Interviewer: The binder covers a surface made mostly of strands, edged by loops and a helix, on nicotinic acid mononucleotide adenyltransferase from Balneolaceae.

The target sequence is: MKKYIFTLFVFLAATLSTTNAQQTITSTENEKKVTHVIGNHYDVVYTDEEGNVLQKGQYFKVGERLKPHGIWKLYDHNTFELVTTAKYDKGDQLWVETIIDGQKIKIDKYQLLVKRLEDRIAALEKQVNESELE

The starting minibinder is: MSAREKERRILRELEEAAEEIARNPSPNSELVLEVLKVVMKRLRRRIRAGGGPEVSEATARRYRAILRHAIFTYRRGDRPVSDGDDDDALQ

What kind of evidence do we have?

Designer: Every structure and binding effect here is a prediction, and nothing is measured. Each mutant alters the binder and is compared with the running best.

Interviewer: What does V35L do? Val35, in helix 2, rests against target Ile107.

Designer: It is predicted to boost binding and is carried forward. Leucine keeps that contact and reaches target Val96, probably filling the hydrophobic patch more fully.

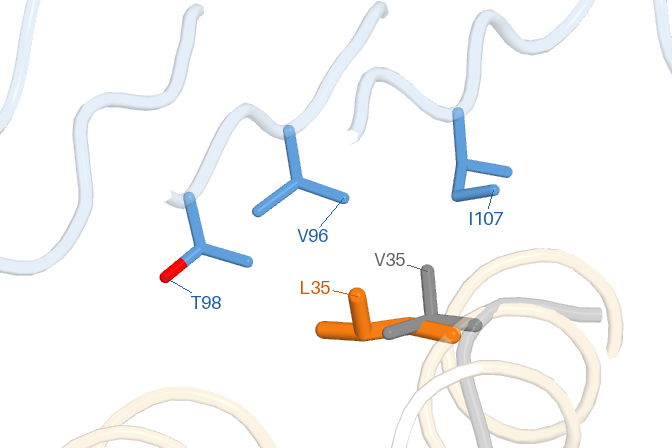
V35L, with the old side chain gray, the new one orange, and target Val96, Thr98 and Ile107 blue. Each close-up shows one of several predicted models, with close polar atoms joined by dashes; some don't hold up in repeat predictions, and the text doesn't count them.

Interviewer: And D78W? Asp78, in a loop, forms a salt bridge with target Lys67.

Designer: That is predicted to weaken binding, so aspartate stays. Tryptophan meets target Tyr88, but the binder shifts and also loses its salt bridges to target Asp101. The new packing apparently cannot repay the lost charge pairs.

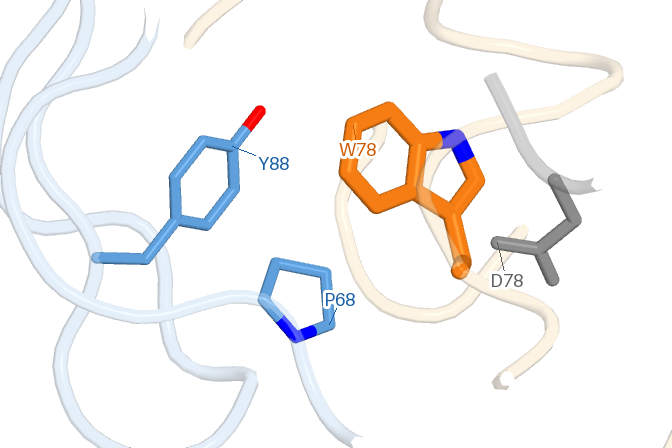
D78W near target Pro68 and Tyr88, with the old binder overlaid on the new pose.

Interviewer: P25W changes a loop proline with no lasting target contact. What happens?

Designer: The mutation is predicted to diminish binding greatly and is dropped. Tryptophan finds no stable partner, the binder moves, and its Asn28 loses a hydrogen bond to target Gln93. Proline's rigidity may help hold this loop in shape.

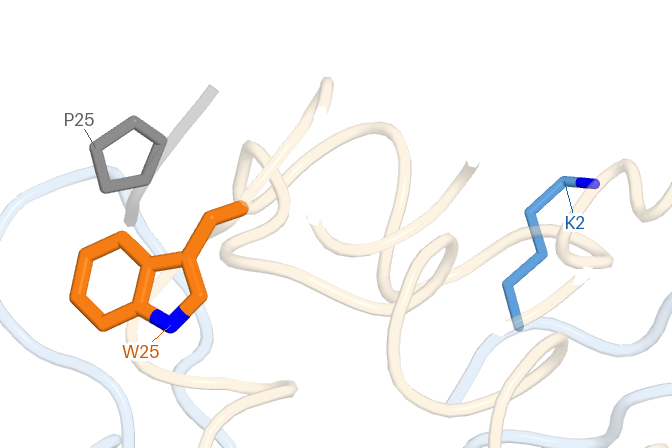
P25W with target Lys2.

Interviewer: What about T73Q? In helix 3, Thr73 touches and hydrogen-bonds to target Tyr88 and Gln93.

Designer: This mutant is predicted to strengthen binding and becomes the running best. Glutamine keeps only the bond to target Gln93, while a shift brings binder Leu31 against target Leu94 and binder Arg42 against target Ile100. The benefit may come from that repositioning.

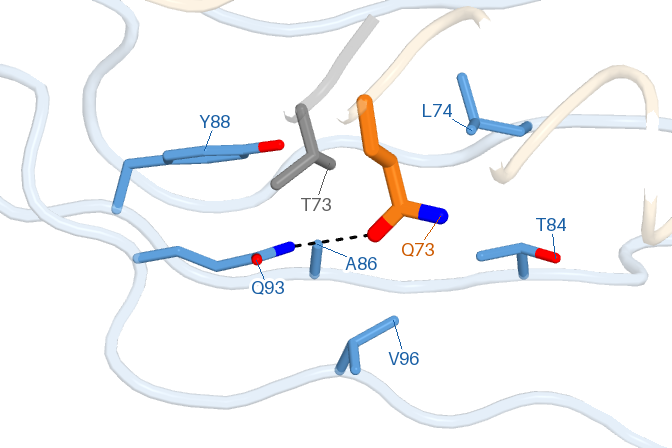
T73Q among target Leu74, Tyr88 and Gln93.

Interviewer: And V39L, where Val39 in helix 2 grazes target Thr98 and Ile100?

Designer: Predicted binding hardly changes, so valine stays. Leucine only brushes target Ile100 and Ile105, apparently adding little useful packing.

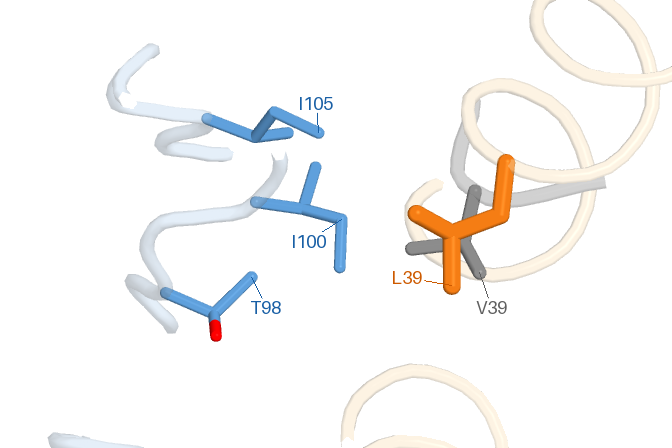
V39L with target Thr98, Ile100 and Ile105.

Interviewer: Q73P replaces the glutamine that bonds to target Gln93. How does it fare?

Designer: It is predicted to weaken binding sharply, and glutamine remains. Proline makes no lasting contact, and the binder shifts. Besides losing the side-chain bond, it probably distorts helix 3, since proline cannot donate a backbone hydrogen bond.

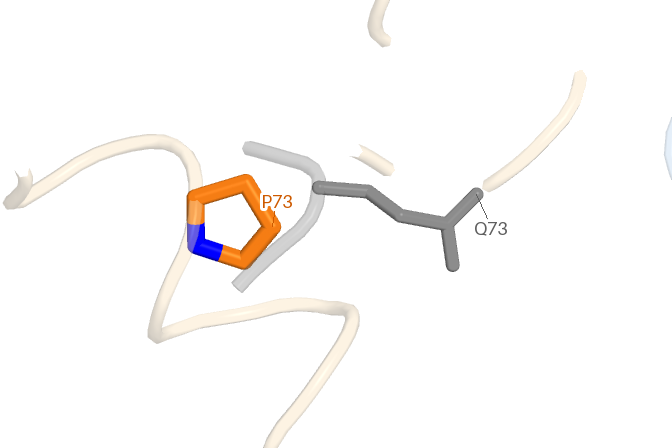
Q73P, with the old binder overlaid on the new pose and no target residue close enough to draw.

Interviewer: What of I66R? Ile66, in helix 3, sits against target Ile100.

Designer: That is predicted to diminish binding greatly, so isoleucine stays. Arginine finds no steady partner, and in the altered pose binder Arg62 loses target Glu81, Val83 and Ile99. A charge is probably poorly tolerated at this hydrophobic spot.

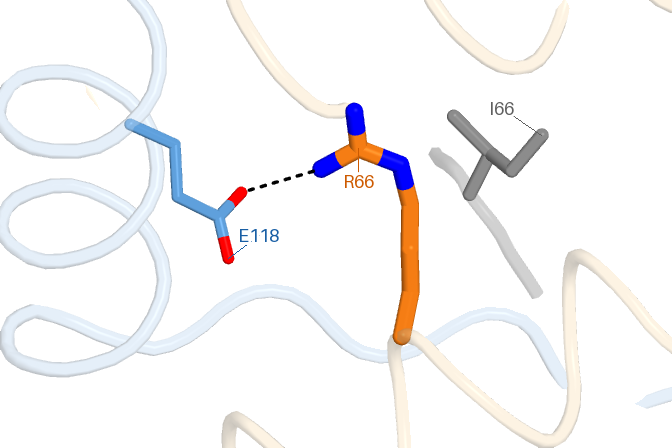
I66R with target Glu118, the old binder overlaid on the new pose.

Interviewer: And L90M, in the tail, where leucine has no regular target contact?

Designer: Binding is predicted to stay about level, and leucine is retained. Methionine doesn't engage the target either.

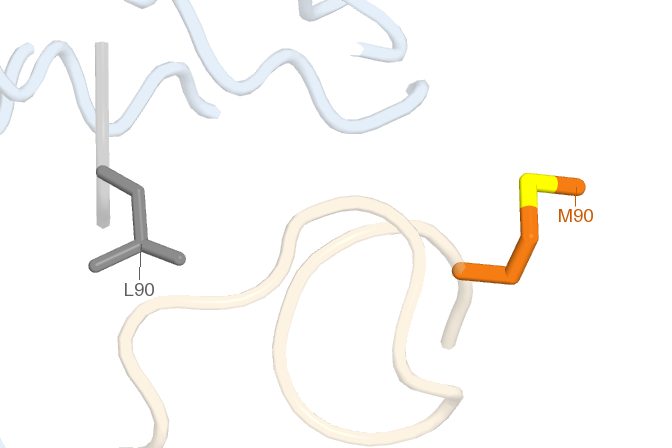
L90M, with the old binder overlaid on the new pose and no target residue within drawing range.

Interviewer: How about R42M with H69Y? Arg42, in helix 2, touches target Ile100 and Ile105 and hydrogen-bonds to Gln103. His69, in helix 3, nestles against target Leu74, Tyr75, Val83 and Thr84, bonding to Thr84 and the Tyr75 backbone.

Designer: Together they are predicted to weaken binding severely, and neither is kept. Methionine preserves the packing without the bond. Tyrosine touches target Leu74, Thr84 and Val96 and bonds to Gln93 instead, as the pose shifts. Losing the original hydrogen bonds may be costly, but neither mutation can be blamed alone.

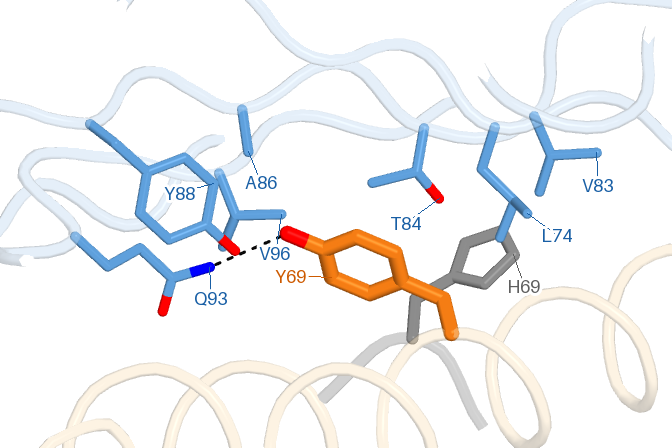
H69Y among target Leu74, Thr84, Gln93 and Val96.

Interviewer: And I66K with D88M? Ile66 contacts target Ile100, while the tail's Asp88 has no consistent partner.

Designer: The pair is predicted to diminish binding greatly and is discarded. No reliable arrangement of the complex emerges, so new contacts are unknown. Given I66R, I suspect the charge at position 66, though D88M could contribute.

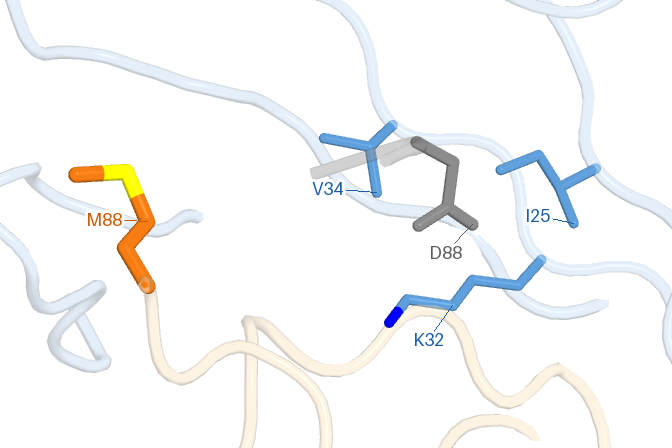
D88M with target Ile25, Lys32 and Val34, the mutant overlaid on the earlier design's pose.

Interviewer: What does N28S do? This loop asparagine hydrogen-bonds to the backbone of target Gly91 and Gln93.

Designer: It leaves predicted binding much the same, so asparagine stays. Serine only skims target Gln93, but the binder shifts and its Glu34 pairs with target Arg116, which may help compensate.

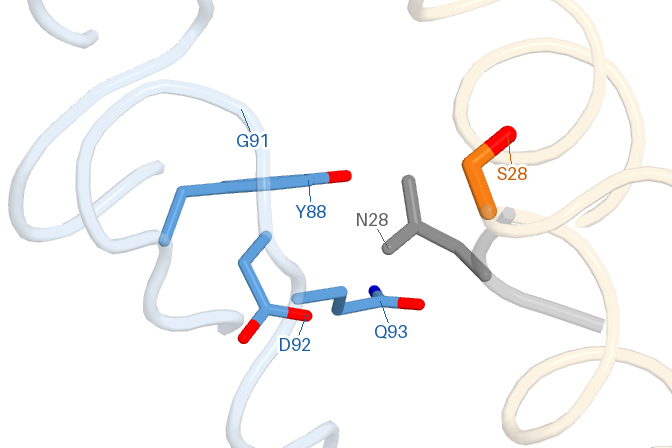
N28S beside target Gly91, Asp92 and Gln93.

Interviewer: And D88E, at that unpartnered tail aspartate?

Designer: Little change in binding is predicted, and it isn't adopted. Glutamate keeps the charge and likewise makes no lasting contact.

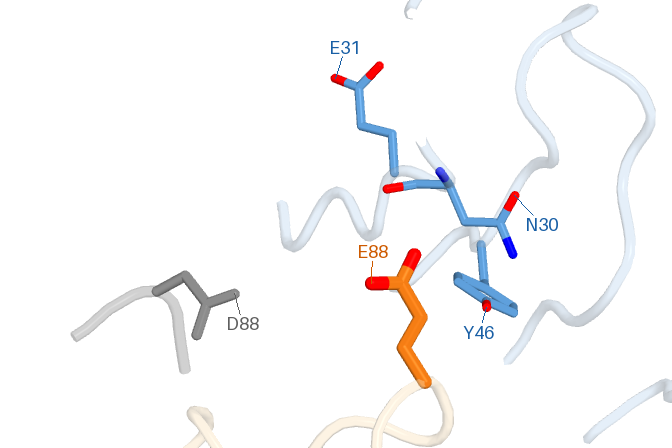
D88E with target Asn30, Glu31 and Tyr46, the old binder overlaid on the new pose.

Interviewer: Tyr63, in helix 3, leans on target Ile100. What about Y63Q?

Designer: Predicted binding is similar, and tyrosine stays. Glutamine scarcely reaches target Ile100, suggesting that the ring's contact is dispensable.

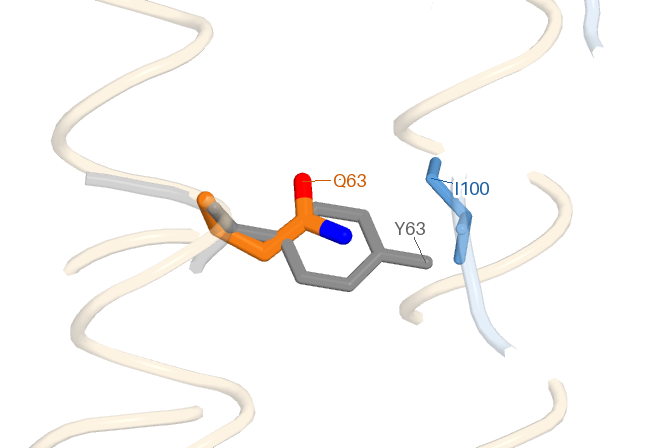
Y63Q beside target Ile100.

Interviewer: And R79K? This loop arginine lies against target Tyr59 and Leu66, hydrogen-bonding to both, near the like charge of target Lys32.

Designer: Binding is predicted to hold steady, so arginine remains. Lysine loses the bond to target Tyr59 but keeps the packing and the backbone-to-backbone bond with target Leu66, which probably matter more. The like charges remain close.

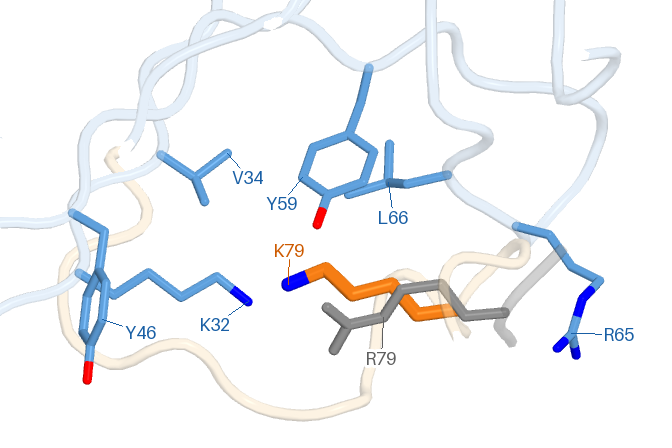
R79K with target Lys32, Tyr59 and Leu66.

Interviewer: How does E34M fare? Glu34, in helix 2, touches target Ile107 and Leu112.

Designer: It makes little difference to predicted binding and is set aside. Methionine adds target Gln111 and Lys115, but binder Leu31 loses target Lys109, perhaps cancelling the gain.

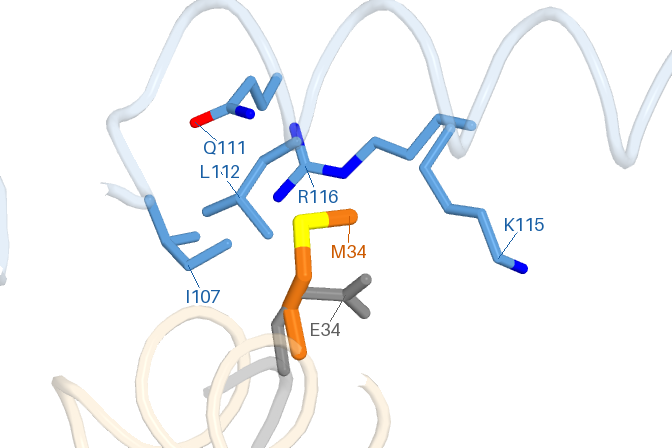
E34M with target Ile107, Gln111, Leu112 and Lys115.

Interviewer: What about R42K, at the arginine that touches target Ile100 and Ile105 and bonds to Gln103?

Designer: Predicted binding is essentially unchanged, and arginine stays. Lysine retains both isoleucine contacts without the hydrogen bond. That bond therefore seems optional, so the R42M and H69Y result more likely reflects the lost charge, the replaced histidine, or both.

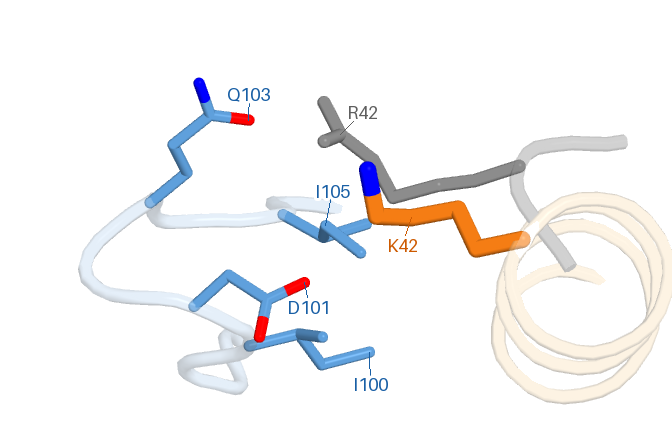
R42K with target Ile100, Gln103 and Ile105.

Interviewer: And E57V with R76L? Glu57, in helix 3, has no stable target contact. Arg76, in a loop, hydrogen-bonds to target Tyr59 and lies against it, Pro68 and Trp72.

Designer: This pair is predicted to boost binding, and both are kept. Valine still has no partner, while leucine settles against target Pro68, Trp72 and Tyr88. The binder shifts, bringing its Phe72 to target Tyr46 and its Gln73 to target Leu74. Leucine plausibly suits that ring-lined patch, but neither mutation's effect is isolated.

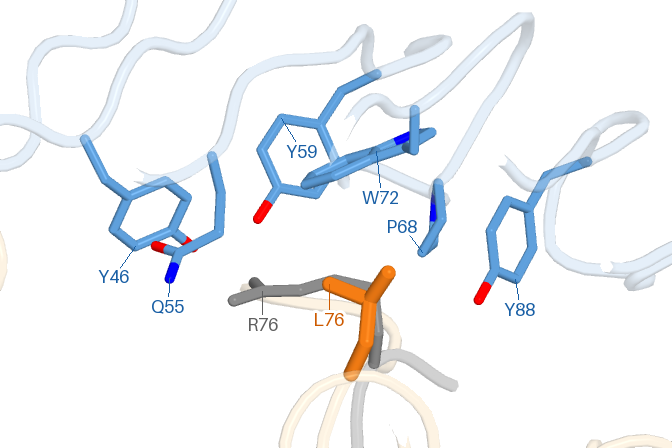
R76L among target Tyr59, Pro68, Trp72 and Tyr88.

Interviewer: Which design comes out best overall?

Designer: The one carrying V35L, T73Q, E57V and R76L, a combination predicted to strengthen binding greatly over the start.

Its sequence is: MSAREKERRILRELEEAAEEIARNPSPNSELVLELLKVVMKRLRRRIRAGGGPEVSVATARRYRAILRHAIFQYRLGDRPVSDGDDDDALQ

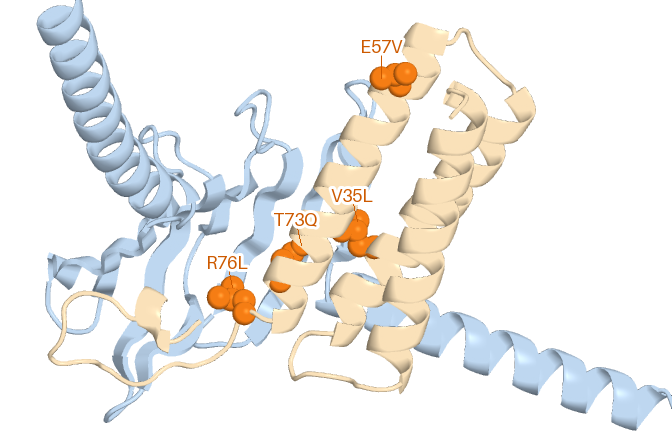
The final complex, with the target pale blue, the binder pale orange, and side chains that differ from the start as orange spheres.

Interviewer: So what does this target want from a binder?

Designer: The predictions favor hydrophobic side chains along its strands: leucine at binder position 35 against target Val96 and Ile107, isoleucine at 66 against target Ile100, and probably leucine at 76, which joins binder Phe72 around target Trp72.

Among polar binder residues, they favor glutamine at 73 and keeping His69 for its hydrogen bonds, Asp78 opposite target Lys67, and Arg62 opposite target Glu81. Either arginine or lysine serves at 42 and 79. Binder positions 28, 34, 39, 63, 88 and 90 each tolerate a substitution without predicted gain.

They disfavor positive charge at binder position 66, proline at 73, tryptophan in place of Pro25 or Asp78, and R42M combined with H69Y.